Client: The target is a stalk domain-containing protein from Paenibacillus: MSCVTPVSKQLFVPAKAAFEAKGAKFSADTKVITVTKGSNKLEFPVYKSIATLNGKHSTLNGVIVFNGIDYFVPQQAIDLIQ

The starting nanobody, numbered sequentially along its chain, is: QVQLVESGGGLVQAGGSLRLSCAASGSSGIILDMGWYRQAPGKQREVVATSSYSGITRYADSVKGRFTISRDNDKNTVDLQMNNLKPEDTADYYCRAFYSLSGGRYAAYWGQGTQVTVSS

Modelled complex:
Amino acid sequence: MSCVTPVSKQLFVPAKAAFEAKGAKFSADTKVITVTKGSNKLEFPVYKSIATLNGKHSTLNGVIVFNGIDYFVPQQAIDLIQ
Amino acid sequence: QVQLVESGGGLVQAGGSLRLSCAASGSSGIILDMGWYRQAPGKQREVVATSSYSGITRYADSVKGRFTISRDNDKNTVDLQMNNLKPEDTADYYCRAFYSLSGGRYAAYWGQGTQVTVSS
């Protein structure tokens, strides 16, 4: 019998809208999301759980996803930029 | 509650084939993206292949031409046909379903994984 397996849940937000609501500029390609605000540059490789803010790495609690239309990031990622 | 059930892993000789299957249930939300990820010991989990609700597919460079992802939106299933398997494909393979939920919320759910071992 296959068991009912508990799944882990990770909450995400649409990246472009969320970062733009914080006054940041958003751009992305198939490999990386780039967010700039003032002198700050934040980068997220797509389908990875890594963020770089001005060269400093941090680990995200979710894997970046692109659904064919929008990019999605964990809420933690939005909080990396002031 | 969302449940993801994976099957199809196992031991196979190099050059062989396996088909992984994943079925998602327990929510009426739209699954915007389903896909397969893998993790070898001591390595980060990496994307293998994904399929969007509209049928856009993506593949890791290391599997292009050998793996094929297919998705059935009516059954909420995603399958991964893995051909010409190599020892480097040995890993735990995880299904992920990315949902659009009510209230403008989005969530990813993971299965528990299925082991693929490719012997030389």
């Amino acid at each position: 019998m296959s068991c009912v397996t508990p799944v882990s849940k990770q909450l995400f937000v649409p990246a472009k809208a969320a970062f733009e609501a914080k006054g940041a500029k958003f751009s992305a390609d198939t490999k990386v999301i780039t967010v700039t605000k003032g002198s700050n540059k934040l980068e997220f490789p797509v389908y990875k759980s890594i963020a770089t803010l001005n060269g400093k790495h941090s680990t995200l609690n979710g894997v970046i996803v692109f659904n064919g239309i929008d990019y999605f990031v964990p809420q933690q990622a939005i909080d990396l930029i002031q | 509650q969302v449940q993801l059930v994976e099957s199809g892993g196992g031991l196979v000789q190099a050059g062989g084939s396996l088909r992984l299957s994943c079925a998602a249930s327990g929510s009426s939300g739209i699954i915007l993206d389903m896909g397969w990820y893998r993790q070898a010991p001591g390595k980060q989990r990496e994307v293998v292949a994904t399929s969007s609700y509209s049928g856009i597919t993506r593949y890791a460079d290391s599997v292009k031409g050998r793996f094929t992802i297919s998705r059935d939106n009516d059954k909420n299933t995603v399958d991964l046909q893995m051909n010409n398997l190599k020892p480097e494909d040995t890993a735990d393979y995880y299904c992920r379903a990315f949902y659009s939920l009510s209230g403008g919320r989005y969530a990813a759910y993971w299965g528990q994984g299925t082991q693929v071992t490719v012997s030389s």

Consultant: All the structures and binding changes here are computed by a structure prediction model rather than measured.

Client: Does Ser52→Thr confer improved recognition of the target?

Consultant: Yes, predicted recognition improves. The starting nanobody has no reliable placement, whereas this variant docks with Thr52, in CDR2, against the target's Asn67. The added methyl group may help it fit that loop. This becomes the baseline.

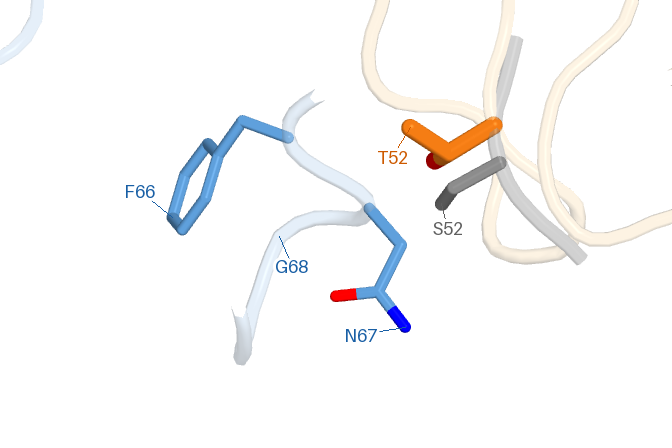
Ser52→Thr beside target Phe66, Asn67 and Gly68, with the old side chain gray, the new one orange and target residues blue. In every panel, a dashed line is a polar contact in that particular model; the text counts only contacts that most of the models share.

Client: What do you predict for complex formation with Leu32→Pro + Tyr106→His?

Consultant: It is predicted to be disfavoured. In the baseline, CDR1's Leu32 touches target Asn67, while CDR3's Tyr106 pairs backbone to backbone with target Phe12 and lies against Phe12, Pro14 and Phe72. The variant docks differently, with Pro32 on target Phe12 and His106 on Tyr47 and Val63. Either substitution could be responsible.

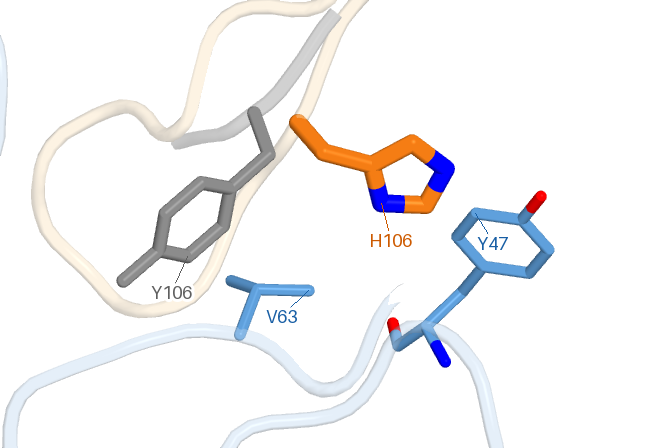
Tyr106→His with target Tyr47 and Val63, the baseline binder overlaid on the variant's pose.

Client: Would you keep Phe98→Leu + Ala108→Tyr or drop it?

Consultant: Drop it; predicted binding suffers badly. CDR3's Phe98 normally nestles among target Phe12, Val65 and Phe72, and Ala108 touches Phe12 while forming a backbone hydrogen bond with target Gln10. The variant has no dependable pose. Leucine may underfill the hydrophobic patch, or tyrosine may crowd it.

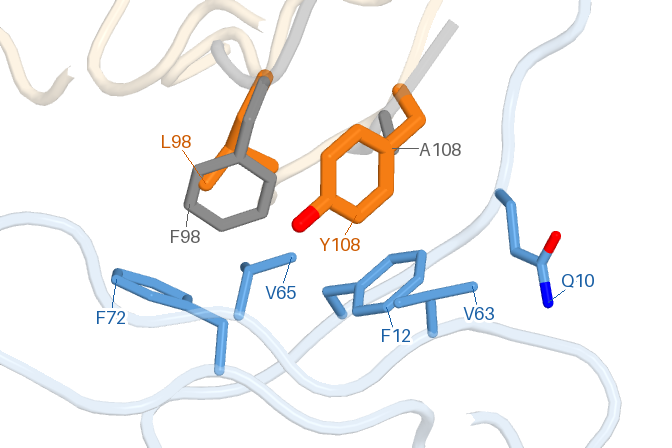
Phe98→Leu + Ala108→Tyr near target Gln10, Phe12, Val63, Val65 and Phe72.

Client: Can Thr52→Ser + Tyr109→His be regarded as beneficial for engaging the target?

Consultant: No, it is predicted to be detrimental. Thr52 contacts target Asn67, and CDR3's Tyr109 rests on target Val7 and Lys9; with both replaced, the docking becomes uncertain. Restoring the starting serine might be enough to explain that, though the histidine's share is unknown.

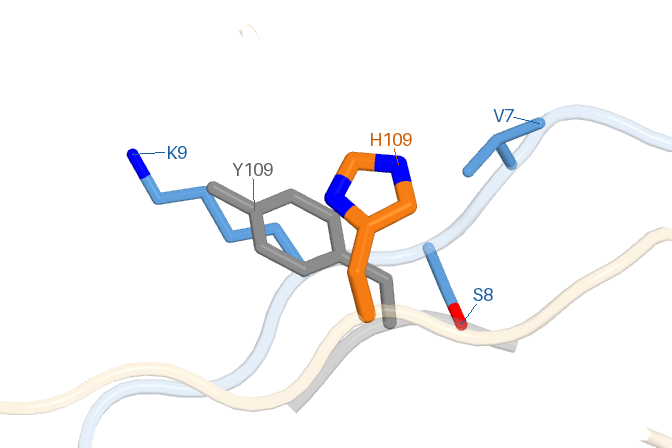
Tyr109→His beside target Val7, Ser8 and Lys9.

Client: Does Tyr106→Glu + Tyr109→Phe improve recognition?

Consultant: No, modelled recognition worsens. No clear pose remains to replace the two tyrosines' contacts. Glutamate would bring a charge to the nonpolar surface of target Phe12, Pro14 and Phe72, a plausible cost, but it is not tested alone.

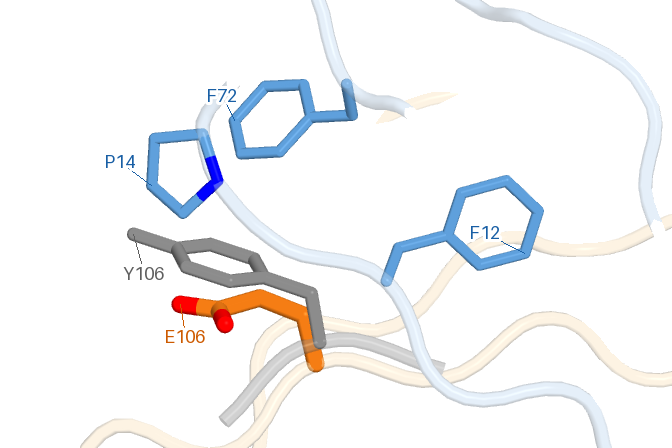
Tyr106→Glu laid onto the baseline pose, with target Phe12, Pro14 and Phe72.

Client: Predict the outcome of Phe98→Ser on complex formation.

Consultant: It is predicted to be strongly disfavoured. This substitution alone leaves the nanobody without a convincing placement. A small polar serine cannot cover target Phe12, Val65 and Phe72 as the ring does, which suggests that Phe98 is a hydrophobic anchor.

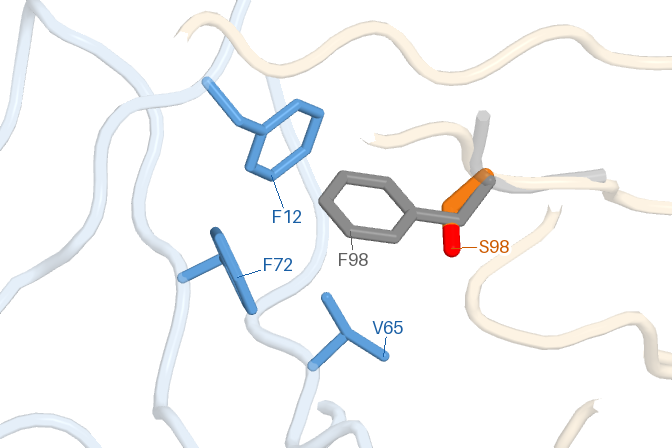
Phe98→Ser laid onto the baseline pose, with target Phe12, Val65 and Phe72.

Client: Is Tyr109→Pro one to keep or to drop?

Consultant: Drop it; binding is expected to suffer greatly. Tyrosine's packing on target Val7 and Lys9 gives way to an unresolved pose. Proline lacks a backbone NH and restricts the chain, so it may distort the end of CDR3, beyond simply removing a ring.

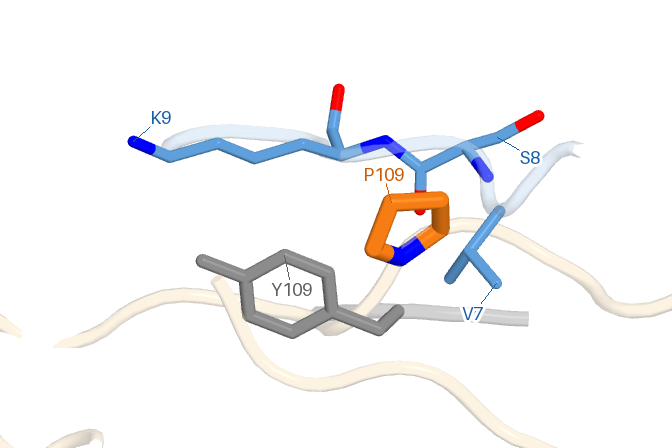
Tyr109→Pro laid onto the baseline pose, with target Val7, Ser8 and Lys9.

Client: Can Tyr106→Phe be considered beneficial?

Consultant: No, it is highly detrimental in the prediction. Only a hydroxyl is removed, yet the model no longer settles on a pose. Phenylalanine could in principle make the same backbone pairing and ring contacts with target Phe12, Pro14 and Phe72, so those contacts do not explain the loss.

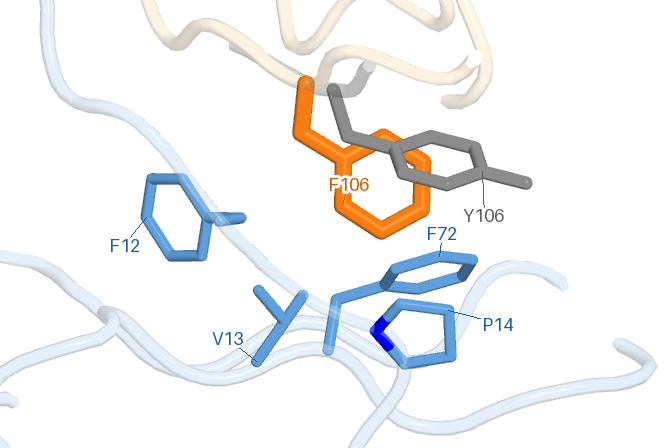
Tyr106→Phe laid onto the baseline pose, with target Phe12, Val13, Pro14 and Phe72.

Client: Does Arg58→Ile + Tyr106→Leu give better recognition?

Consultant: No, predicted recognition worsens sharply. CDR2's Arg58 lies against target Tyr47 in the baseline, but the variant cannot be placed with confidence. Given the phenylalanine result, losing Tyr106 may suffice, although the two effects cannot be separated.

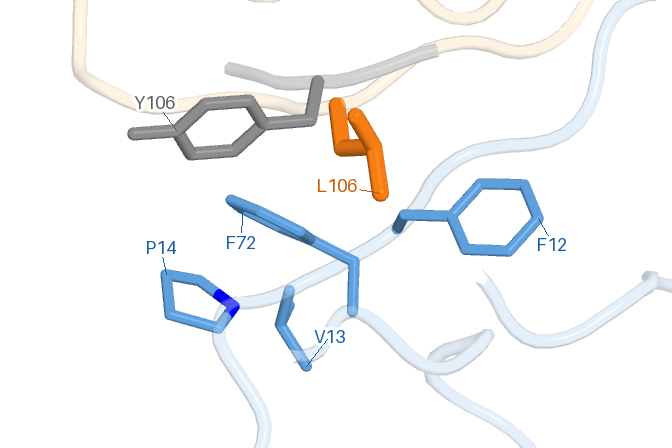
Tyr106→Leu laid onto the baseline pose, with target Phe12, Val13, Pro14 and Phe72.

Client: How should Ser54→Gln + Ala108→Gln affect complex formation?

Consultant: It is predicted to be strongly favoured. In CDR2, Ser54 has no consistent contact, while Gln54 grazes target Asn67 and Ile69. Gln108 still touches target Phe12, and hydrogen bonds to the backbone of target Val63 where alanine bonded to that of Gln10. Glutamine's reach and polar tip plausibly help, though neither substitution is isolated. Both enter the baseline.

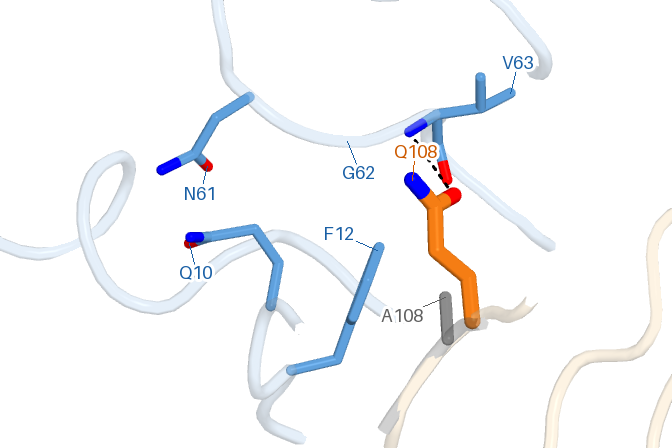
Ala108→Gln among target Gln10, Phe12, Asn61, Gly62 and Val63.

Client: Would you keep Leu32→Phe + Asp33→Ile?

Consultant: Drop it; modelled binding falls steeply. Leu32 sits on target Asn67 and Phe72, and Asp33 hydrogen bonds to target Tyr47 and touches Val65. The variant shifts, putting Phe32 on target Phe12, Val63 and Val65, and Ile33 on Phe72. Binder Thr50, Thr52 and Arg58 also lose contacts. Isoleucine cannot replace the polar bond, which may help hold the nanobody in register.

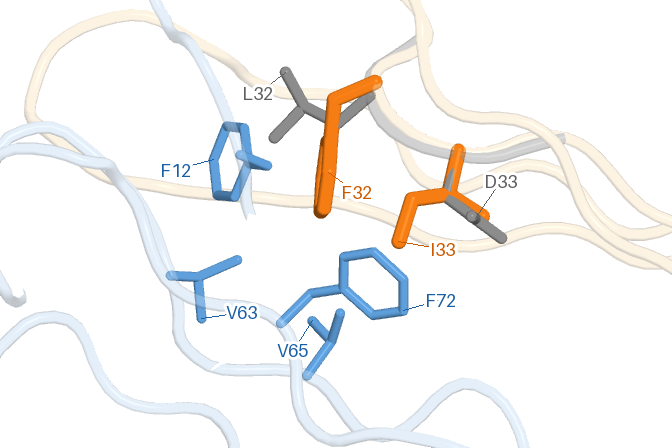
Leu32→Phe + Asp33→Ile with target Phe12, Val63, Val65 and Phe72, the baseline binder overlaid on the variant's pose.

Client: Does Ile56→Leu + Tyr106→Trp count as beneficial for engagement?

Consultant: No, it is predicted to be very detrimental. The nanobody docks another way: CDR2's residue 56 goes from brushing target Gly68 to packing on Pro14, and Trp106 leaves target Phe12 for Tyr47 and Val63. Histidine ends up there too, suggesting that other rings do not readily stand in for Tyr106.

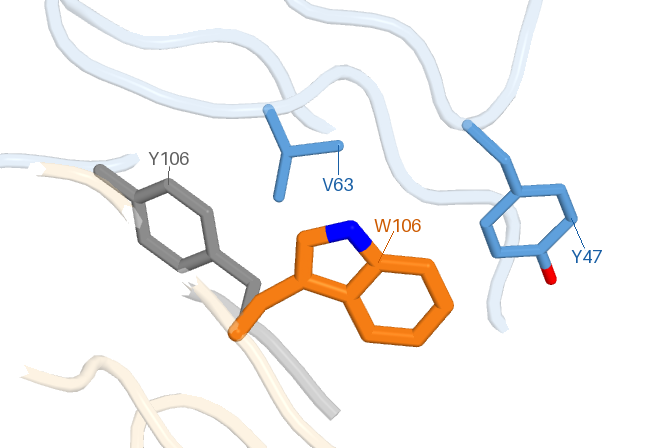
Tyr106→Trp with target Tyr47 and Val63, the baseline binder overlaid on the variant's pose.

Client: Does Asp33→Asn + Tyr109→Ser confer improved recognition?

Consultant: Yes, computed recognition improves. Asn33 retains the hydrogen bond to target Tyr47 and the Val65 contact, and adds a bond to the backbone of target Phe66, perhaps because its amide can donate as well as accept. Tyr109 by now only skims target Lys9, and Ser109 makes no lasting contact. Binder Thr50 gains a bond to target Tyr47 and Thr52 reaches target Gly68, while Gln108 loses its bond to Val63. The pair joins the baseline, with the credit undivided.

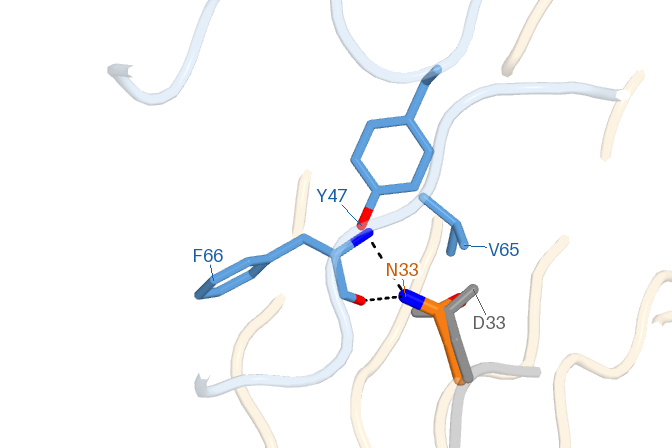
Asp33→Asn beside target Tyr47, Val65 and Phe66.

Client: What is the forecast for complex formation with Arg105→Ile?

Consultant: It is predicted to be heavily disfavoured. Arginine and isoleucine at this CDR3 position both pack against target Leu11, so the contacts do not account for the drop.

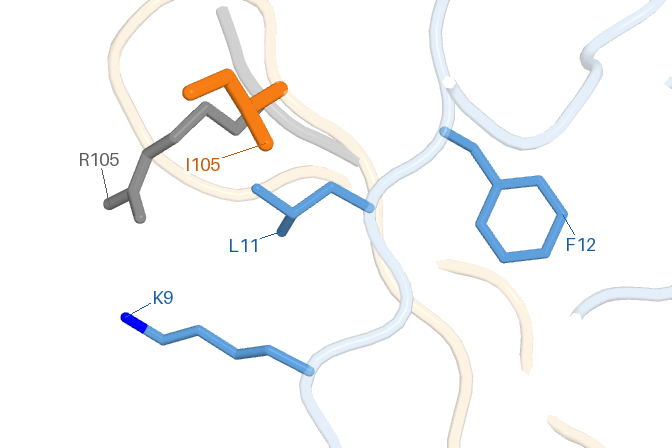
Arg105→Ile near target Lys9, Leu11 and Phe12.

Client: Keep or drop Arg58→Asn + Arg105→Val?

Consultant: Either way; predicted binding hardly shifts, so the baseline stays. Asn58 keeps arginine's contact with target Tyr47 but loses Thr30. Val105 only lightly touches target Leu11, Phe12, Val13 and Gln75. Neither arginine appears indispensable in this combination, and why valine is tolerated when isoleucine is not remains unclear.

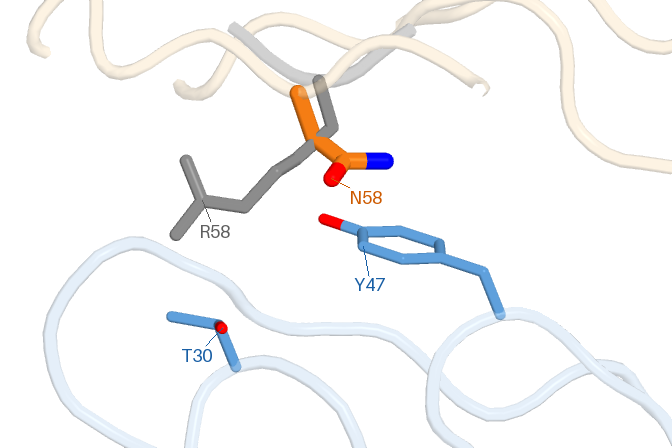
Arg58→Asn beside target Thr30 and Tyr47.

Client: Can Ile30→Lys + Tyr53→Arg be regarded as beneficial?

Consultant: No, the prediction is that it is detrimental. These CDR1 and CDR2 positions make no persistent target contact before or after. Yet binder Asn33 and Thr50 lose their bonds to target Tyr47, and Thr52 loses target Gly68. The effect seems indirect, perhaps through loop shape or added positive charge.

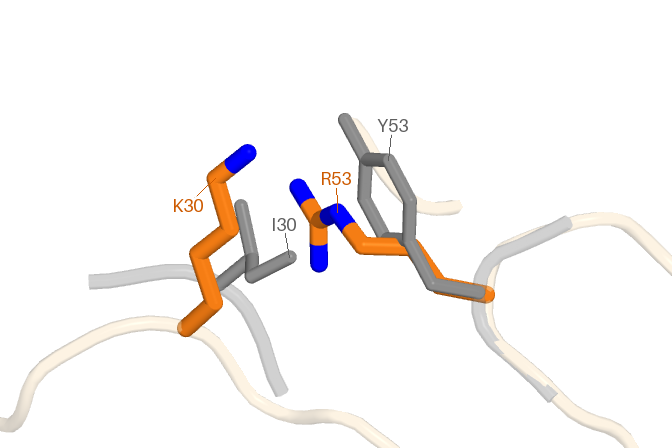
Ile30→Lys + Tyr53→Arg, with no target residue close enough to draw.

Client: Is recognition improved by Gln54→Asn + Arg58→Ser?

Consultant: No, it is predicted to worsen. Gln54 brushes target Asn67, Gly68 and Ile69, whereas Asn54 reaches only Gly68. Ser58 keeps target Tyr47 but not Thr30, and a new contact between binder Ile56 and target Phe66 does not compensate. Asn58 also loses Thr30 with no net penalty, so the cause may be the shorter residue 54 or serine itself.

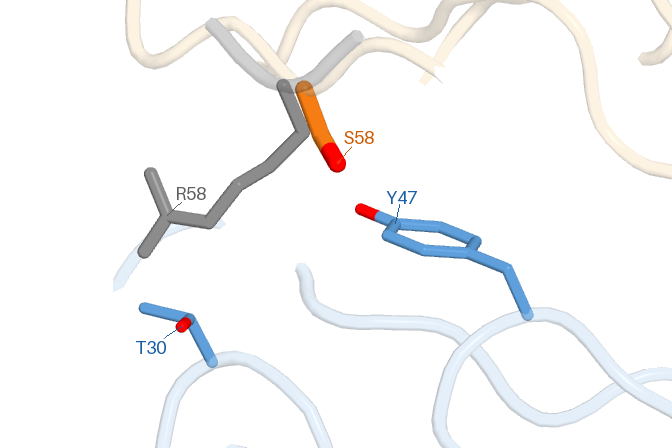
Arg58→Ser beside target Thr30 and Tyr47.

Client: Predict the effect of Asn33→Ser + Arg58→Lys on complex formation.

Consultant: It is predicted to be greatly disfavoured. No trustworthy pose emerges. Serine is probably too short to bridge target Tyr47 and the Phe66 backbone as Asn33 does, though lysine may also disturb Arg58's site against target Thr30 and Tyr47.

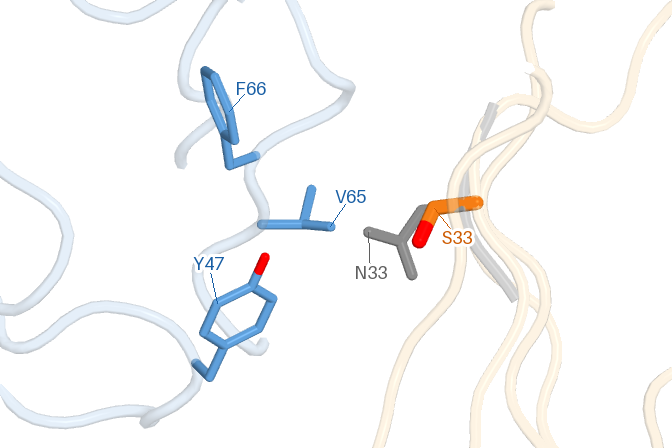
Asn33→Ser beside target Tyr47, Val65 and Phe66.

Client: Would you keep Thr50→Phe + Phe98→Val or drop it?

Consultant: Drop it; predicted binding suffers severely. The model again finds no firm placement. Phenylalanine cannot make the hydrogen bond from CDR2's Thr50 to target Tyr47, and valine offers less surface to target Phe12, Val65 and Phe72. Either could do the damage.

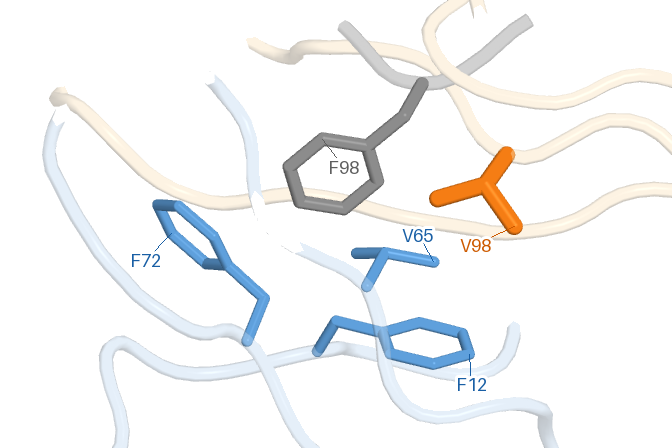
Phe98→Val near target Phe12, Val65 and Phe72.

Client: Which design comes out best overall?

Consultant: The one carrying Asp33→Asn + Ser52→Thr + Ser54→Gln + Ala108→Gln + Tyr109→Ser. It is predicted to bind far better than the start, with a confidently modelled interface. Its sequence is: QVQLVESGGGLVQAGGSLRLSCAASGSSGIILNMGWYRQAPGKQREVVATSTYQGITRYADSVKGRFTISRDNDKNTVDLQMNNLKPEDTADYYCRAFYSLSGGRYAQSWGQGTQVTVSS

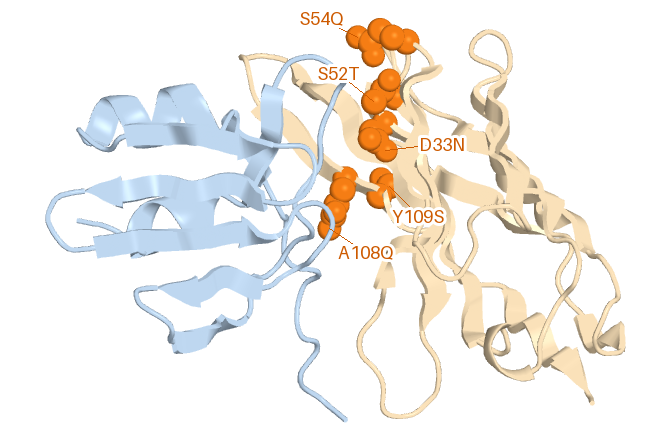
The whole final complex, with the target pale blue, the binder pale orange and side chains that differ from the start as orange spheres.

Client: What does this target want from a binder?

Consultant: The predictions favour aromatic cover for the target's Phe12, Pro14, Val65 and Phe72. Binder Phe98 and Tyr106 supply it, with Tyr106 also pairing with the Phe12 backbone. Gln108 packs on the same Phe12 and, in the final design, hydrogen bonds to target Gln10. Binder Arg96 bonds to the backbone of target Val63, which framework Tyr37 and Trp110 also touch, though these three go untested.

Around target Tyr47 and the Phe66 to Gly68 loop, the predictions favour compact polar side chains: Asn33 and Thr50 for hydrogen bonds, and Thr52 for packing, with Gln54 at the edge. Positions 58 and 109 allow some change in combination.

They argue against shrinking Phe98, replacing Tyr106 even with phenylalanine, putting proline at 109 or isoleucine at 105, and giving up the polar partners of target Tyr47. Even loop residues that do not touch the target deserve care, since changing them can weaken the modelled interface.